# Design review: a minibinder against a TACK group KH type 1 domain protein

The target is a KH type 1 domain protein from the TACK group.

Target sequence: MKLESVVRAIGRGFNPEVAMKLLEDDYVLEVMDIRRFVGETKNALTRMRGRIIGEKGRAKTYIEERTNTKISVYGHTVSIIGRSYDVIAAREAIISLLEGSMHSTAYRLMERKIAEMSKRAIMDELMLEKALKEEKE

Starting binder sequence: MSEKQKLFVKILLLAAFEIYDELIEMRENGVDEDDDEVEEVKEHLRSVAEIAYKEADDPKIKKIAEEIKKYVDQQ

This is the structural model for those sequences.
């Protein structure tokens, strides 16, 4: 239910105005548990949160700007709001970081995913237009 | 007020309850009250409650938001 995703997003640290975008059809929420990647120790969690955010928030901001998403690092989770294909690209960078890759590697993988998702979004849009035209007929 | 604004305020209150449950779960799991993560959750709960207070027209809802803020301040 879309209302539940908005409540969940606010609960995972998102600004409520950002979370309300989830009511729009193509917006999705992705929530990832950092502990699944780095274990349950406080030190590992703190270090990984710092890697995702980056100095002065620059890593997080870079990913957000390149993918047109919003990212929340809150408690033991990192969460992403955005259009479905944008979230997939942002998720690529985040998972790469969670797995221990250098930031340059994570960004390169993200850029490749951006290109792939742009192509897929175009194809899906064409298929949707065909389906709506056939239903109207 | 508009039906959209009333919906927004309900969402804020539901989110506040979810954050409150998170705080309670942390305490039940033995997380230290001085832990930075507990403070992060408390500040977020306060922030959501403040927005609910500002956005609500209903005095009963404003009072609920104030009680949430008082709870956080007492912790």
């Amino acid at each position: 239910m879309k209302l539940e995703s908005v409540v969940r997003a606010i609960g995972r640290g998102f600004n409520p105005e950002v979370a309300m975008k989830l009511l729009e059809d193509d917006y999705v929420l992705e929530v990832m548990d950092i502990r699944r990647f780095v274990g349950e120790t406080k030190n590992a969690l703190t270090r990984m949160r710092g890697r995702i955010i980056g100095e002065k928030g620059r890593a997080k901001t870079y990913i957000e700007e390149r993918t047109n998403t919003k990212i929340s690092v809150y408690g033991h989770t990192v969460s992403i709001i955005g259009r479905s294909y944008d979230v997939i690209a942002a998720r690529e960078a985040i998972i790469s970081l969670l797995e221990g890759s250098m930031h340059s590697t994570a960004y390169r993988l993200m850029e490749r995913k951006i290109a792939e998702m742009s192509k897929r979004a175009i194809m899906d849009e064409l298929m949707l237009e065909k389906a709506l035209k056939e239903e109207k007929e | 007020m508009s039906e959209k604004q009333k919906l927004f305020v309900k969402i804020l209150l539901l989110a506040a309850f979810e954050i409150y449950d998170e705080l309670i779960e942390m305490r039940e799991n033995g997380v230290d009250e001085d832990d930075d993560e507990v403070e992060e959750v408390k500040e977020h709960l306060r922030s959501v409650a403040e927005i609910a207070y500002k956005e609500a027209d209903d005095p009963k809802i404003k009072k609920i938001a104030e009680e949430i803020k008082k709870y956080v301040d007492q912790q």

All structures and binding effects described here are predicted by computation, and none has been measured in the laboratory.

## Leu14→Phe

The Leu14→Phe mutant ranks lower than its parent, the best design so far, which here is the starting binder. Leu14 sits in the binder's first helix and rests against target Val7. The mutant cannot be placed on the target with confidence, so its contacts are unknown. A rigid aromatic ring may fit beside the valine less readily than leucine does.

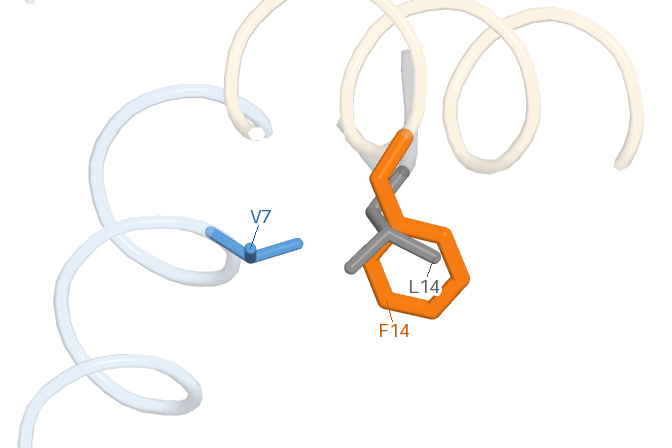
Leu14→Phe beside target Val7, with the old side chain in gray, the new one in orange and the target residue in blue. Dashes in these pictures mark polar contacts in a single prediction; a bond that most other predictions lack is treated as absent in the text.

## Ile51→Val

Predicted affinity decreases with Ile51→Val, in the binder's second helix. The parent's isoleucine lies against the ring of target Pro16, while the mutant has no reliable bound model. Valine keeps the branched, nonpolar character but is a carbon smaller, so it may fall short of the proline.

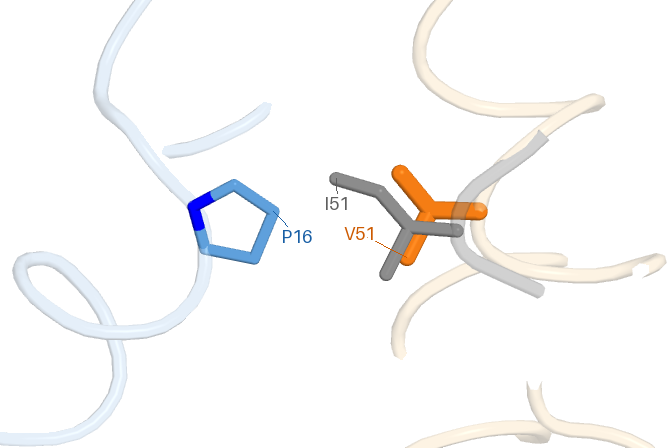
Ile51→Val next to target Pro16.

## Ile11→Tyr

Ile11→Tyr underperforms in silico. From the first helix, Ile11 reaches into a hydrophobic patch formed by target Leu3, Val6 and Met20. How the mutant would sit is uncertain. Tyrosine brings both bulk and a hydroxyl that needs water or a polar partner, and either could be hard to accommodate in this patch.

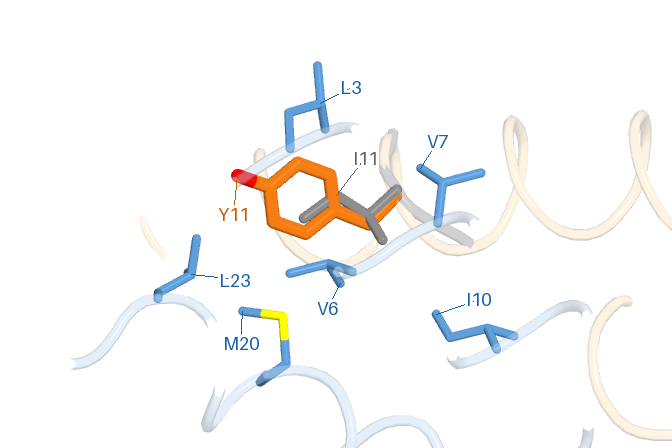
Ile11→Tyr among target Leu3, Val6, Val7, Ile10, Met20 and Leu23.

## Ala15→Ile

Ala15→Ile makes a poorer predicted binder. In the parent, the methyl group of this first-helix alanine meets target Ile10. A larger nonpolar side chain can bury more surface, but only where there is room for it. The mutant yields no dependable complex, which would be consistent with isoleucine holding the two surfaces apart.

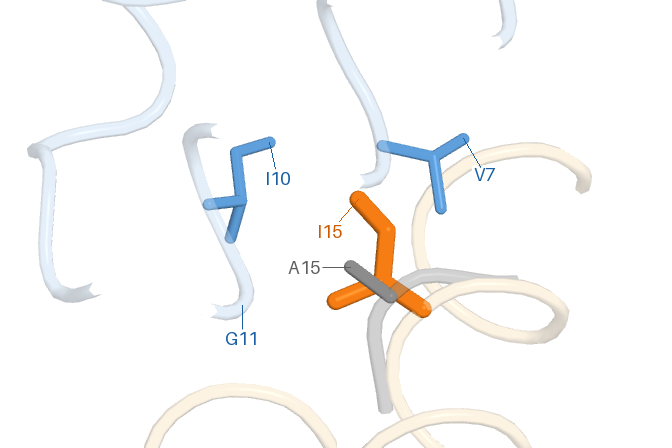
Ala15→Ile with target Val7, Ile10 and Gly11.

## Glu22→Asn

With Glu22→Asn, the design ranks lower. Glu22, farther along the first helix, forms a salt bridge with target Arg12 and a hydrogen bond to target Tyr74. Asparagine is shorter and neutral, so it cannot supply the charge pairing. That is a plausible cause, although the mutant's placement is too uncertain to show what survives.

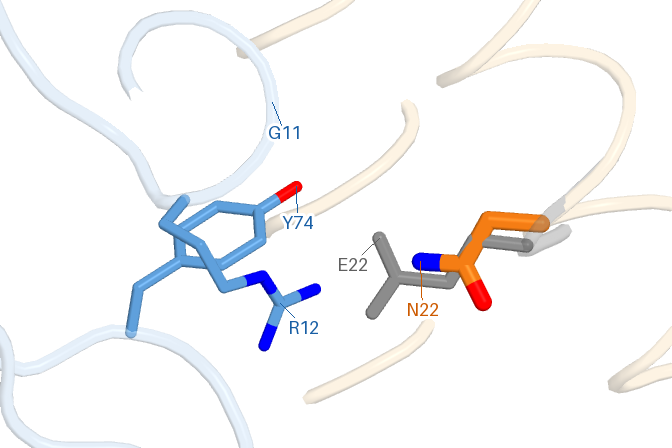
Glu22→Asn near target Gly11, Arg12 and Tyr74.

## His44→Asp

The His44→Asp mutation decreases predicted affinity. His44, in the second helix, hydrogen-bonds to the backbone of target Ile10 and leans on target Gly13 and Tyr74. No trustworthy binding mode emerges for the mutant. If the backbone partner is a carbonyl oxygen, it needs a hydrogen-bond donor, which histidine has and a charged aspartate side chain lacks.

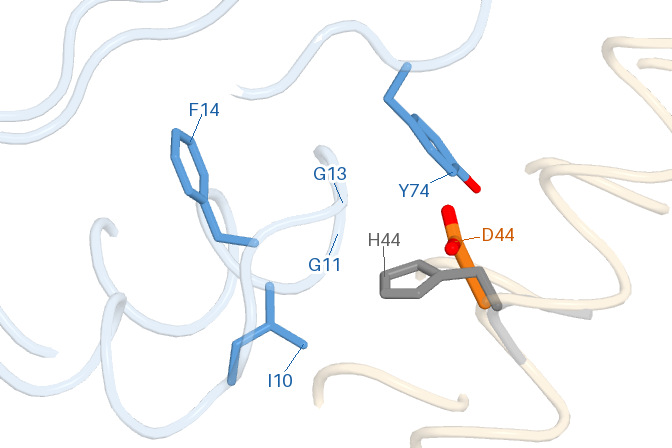
His44→Asp, with the mutant laid onto the parent's pose, near target Ile10, Gly11, Gly13, Phe14 and Tyr74.

## Ile19→Val and Glu40→Lys

Together, Ile19→Val and Glu40→Lys underperform in silico. Ile19, in the first helix, covers target Gly11. Glu40, in the second, forms a salt bridge with target Arg49, lies against target Tyr74 and hydrogen-bonds to the backbone of target Gly75.

Lysine would put a positive charge near the arginine, and valine might leave a gap over the glycine. With both changed and no reliable model of the complex, the loss cannot be assigned to either.

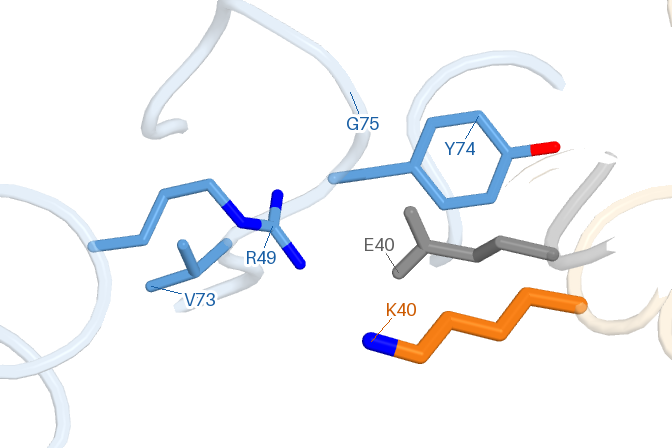
Glu40→Lys with target Arg49, Val73, Tyr74 and Gly75.

## Leu7→Arg and His44→Arg

The mutant carrying Leu7→Arg and His44→Arg is a poorer predicted binder. Leu7, early in the first helix, only grazes target Leu3, whereas His44 sits right against the target backbone at Ile10. The mutant's position on the target is unresolved. Arginine may be too long for position 44, or its charge may be unwelcome near the target leucine, and the pair does not separate these possibilities.

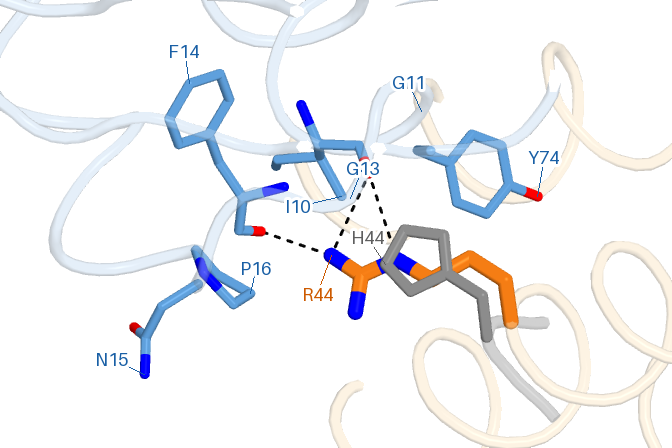
His44→Arg among target residues including Ile10, Gly13, Pro16 and Tyr74.

## Phe8→Ile and Leu12→Asn

Predicted affinity decreases when Phe8→Ile is combined with Leu12→Asn. The parent's residues lie a turn apart on the first helix, where both contact target Pro16 and Phe8 also reaches target Met20. The mutant has no convincing docked arrangement. Losing the broad ring and making its neighbor polar could each reduce the hydrophobic cover over the proline.

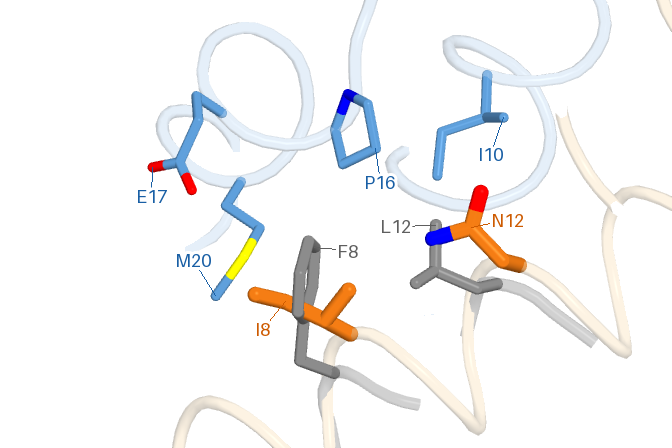
Phe8→Ile and Leu12→Asn with target Ile10, Pro16, Glu17 and Met20.

## Ala15→Leu

Ala15→Leu ranks below the parent. The alanine's contact with target Ile10 again gives way to a complex that cannot be modelled with confidence. Leucine suits a helix better than isoleucine does, yet both lose out, which points to limited space at position 15 as the likelier problem.

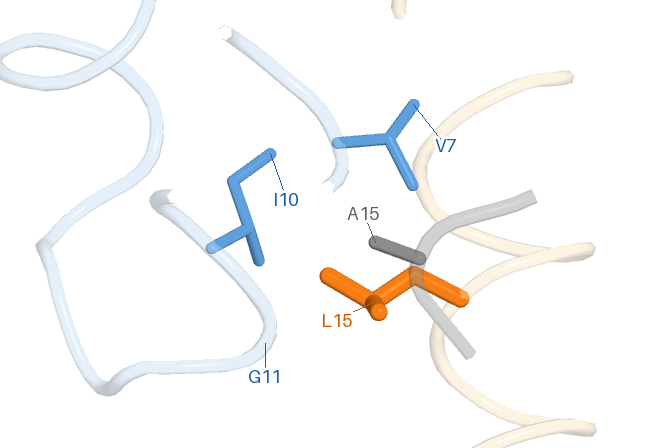
Ala15→Leu beside target Val7, Ile10 and Gly11.

## Val41→Leu

The second-helix mutation Val41→Leu underperforms in silico, so the starting design remains the parent. Val41 makes only glancing contact with target Tyr74, and the mutant's bound geometry is uncertain. So marginal a contact does not explain the result.

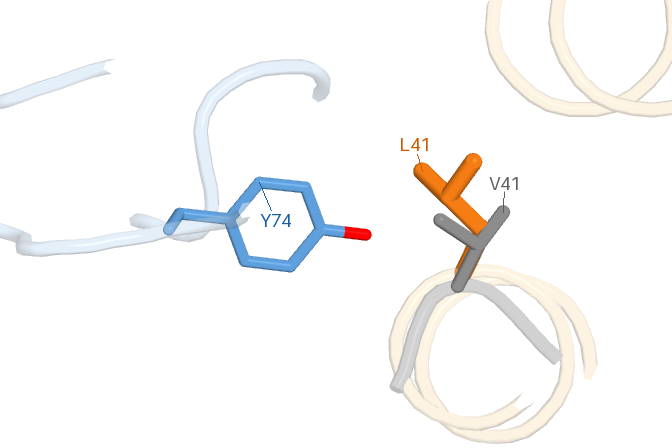
Val41→Leu near target Tyr74.

## Lys60→Glu

Lys60→Glu ranks higher and becomes the new parent. Position 60 lies in the binder's third helix, and neither side chain keeps up any contact with the target. The charge reversal might improve the binder's own electrostatics, but the contacts offer no explanation.

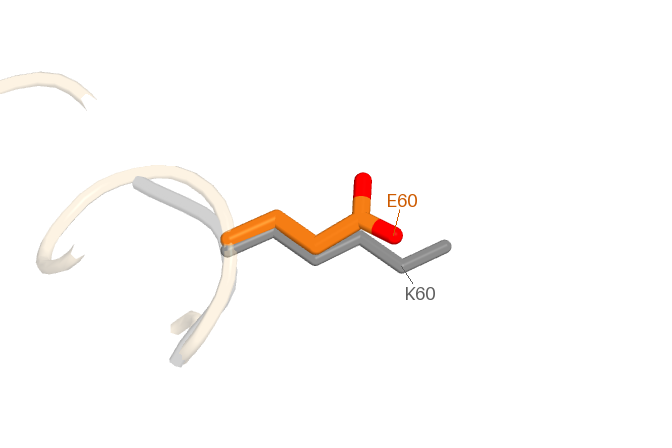
Lys60→Glu, with no target residue close enough to be drawn.

## Phe8→Tyr and His44→Asn

With Phe8→Tyr and His44→Asn, predicted affinity increases greatly, and both mutations are carried forward. Tyr8 lies over target Pro16 and Met20 as phenylalanine does, preserving the aromatic cover. Asn44 keeps the hydrogen bond to the backbone of target Ile10 and the packing against target Tyr74. It gives up the contact with target Gly13 and adds a hydrogen bond to Tyr74.

A compact, neutral amide can both donate and accept hydrogen bonds, which may be why asparagine suits a site where the similarly sized aspartate underperforms. The mutations arrive together, however, so this mutant cannot apportion the gain.

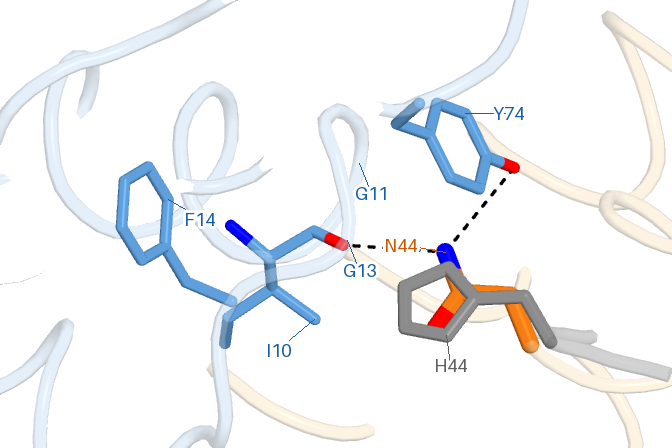
His44→Asn with target Ile10, Gly11, Gly13, Phe14 and Tyr74.

## Phe17→Leu

Phe17→Leu leaves predicted affinity about the same, and the parent keeps its phenylalanine. Although position 17 is on the first helix, neither residue engages the target consistently. That may be why exchanging one hydrophobic side chain for another matters little here.

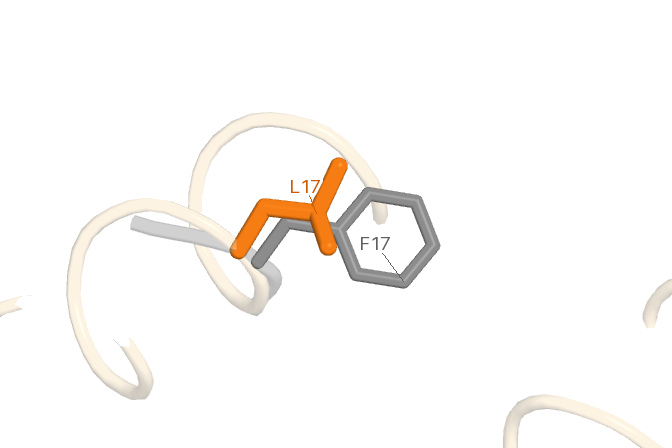
Phe17→Leu, with no target residue near enough to show.

## Asp32→Ser and Asn44→His

Combining Asp32→Ser with Asn44→His gives a far poorer predicted binder, and neither mutation is kept. Loop position 32 has no lasting target contact in either form. His44 retains the backbone bond to target Ile10 and touches target Gly13 again, but lacks asparagine's hydrogen bond to target Tyr74. Elsewhere, binder Glu22 regains its bond to that tyrosine, and binder Ile19 loses contact with target Gly11.

Tyr8 is still present, so the drop supports an important role for Asn44, though an indirect effect of Asp32→Ser cannot be excluded.

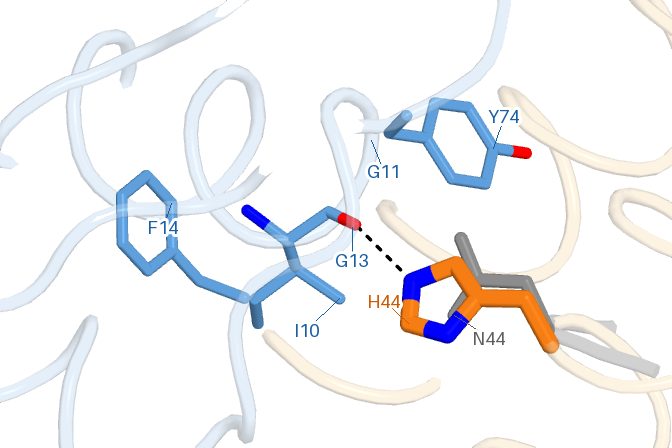
Asn44→His beside target Ile10, Gly11, Gly13, Phe14 and Tyr74.

## Glu67→Asp

The Glu67→Asp mutant outperforms the parent in silico and replaces it. The mutation shortens a third-helix side chain while keeping its negative charge. Neither residue has a persistent partner on the target, so the contacts leave this gain unexplained.

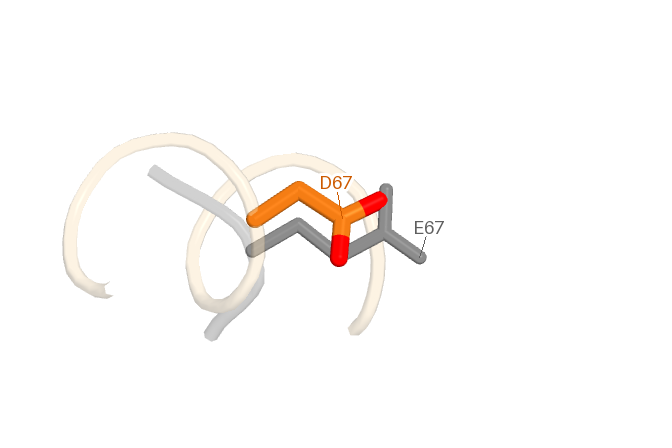
Glu67→Asp, with no target residue within drawing range.

## Leu45→Ala and Val48→Thr

Leu45→Ala with Val48→Thr ranks far lower, and the parent stands. Both positions are in the second helix. Position 45 makes no regular target contact before or after, and Thr48 still meets target Ile10 as valine does. On the first helix, binder Leu14 loses its contact with target Val7.

Threonine resembles valine in shape but brings a hydroxyl to a nonpolar contact, while trimming Leu45 could loosen the packing between the binder's helices. Either or both may be responsible.

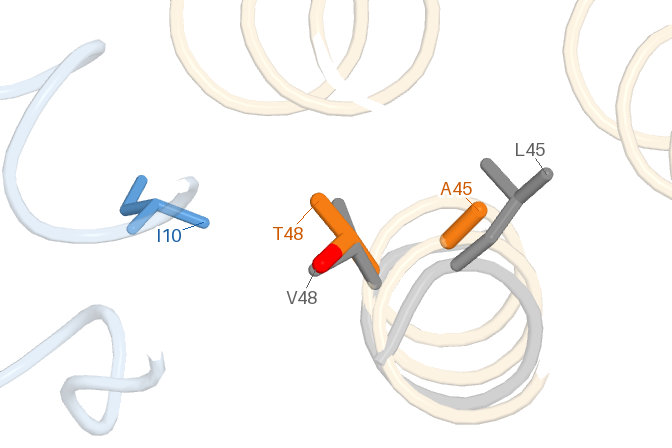
Val48→Thr and Leu45→Ala with target Ile10.

## Val48→Asn

Predicted affinity decreases sharply with Val48→Asn, so valine is retained. Val48 sits against target Ile10, whereas Asn48 only brushes target Ile10 and Pro16. This mutation stands alone and shows that position 48 matters in its own right. The likely reason is that a polar amide cannot replace hydrophobic packing against the isoleucine, a reading that also fits the threonine mutant.

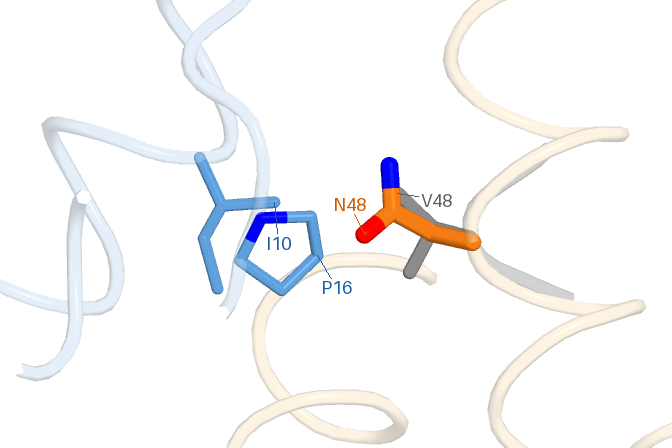
Val48→Asn near target Ile10 and Pro16.

## Phe8→Tyr, His44→Asn, Lys60→Glu and Glu67→Asp together

The best design overall carries these four mutations. It ranks far higher than the starting binder, and its interface is predicted with confidence.

Final binder sequence: MSEKQKLYVKILLLAAFEIYDELIEMRENGVDEDDDEVEEVKENLRSVAEIAYKEADDPEIKKIAEDIKKYVDQQ

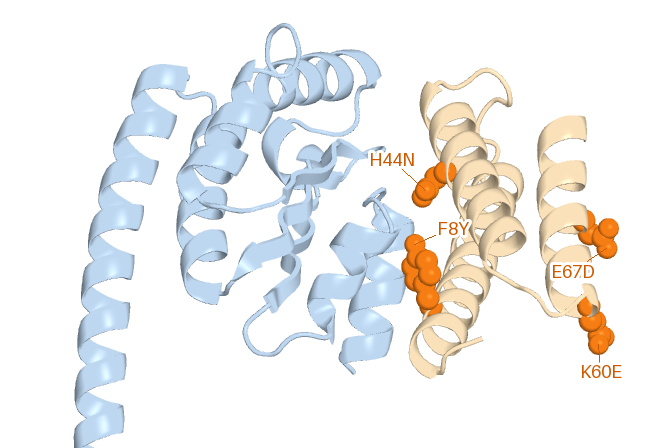
The whole final complex, with the target in pale blue, the binder in pale orange and the side chains that differ from the start as orange spheres.

## What this target wants from a binder

The predictions favor a closely fitted, largely nonpolar face built from the binder's first two helices. An aromatic ring at binder position 8 covers target Pro16 and Met20, with binder Leu12 and Ile51 also meeting the proline. Binder Ile11 fills the patch at target Leu3, Val6 and Met20, and binder Leu14 and Glu18 lie against target Val7. Target Ile10 is best served by a small residue at binder position 15 and a nonpolar one at 48, while binder Ile19 covers target Gly11.

Beside this face, the favored design has a neutral amide at position 44, linking the backbone of target Ile10 with target Tyr74, although the evidence for Asn44 comes from paired mutations. Acidic side chains meet the target's arginines: binder Glu22 pairs with Arg12, and binder Glu40 with Arg49. Binder Glu37 contacts the target loop at Gly75 and His76. Away from the interface, the predictions also prefer binder Glu60 and Asp67, for reasons that remain unclear.

The predictions disfavor the bulkier residues tried at binder positions 11, 14, 15 and 41, a shorter one at 51, asparagine at 22 or 48, and aspartate at 44. Paired mutations also suggest caution with lysine at 40, arginine at 44, threonine at 48 and any thinning of the hydrophobic cover at 8 and 12.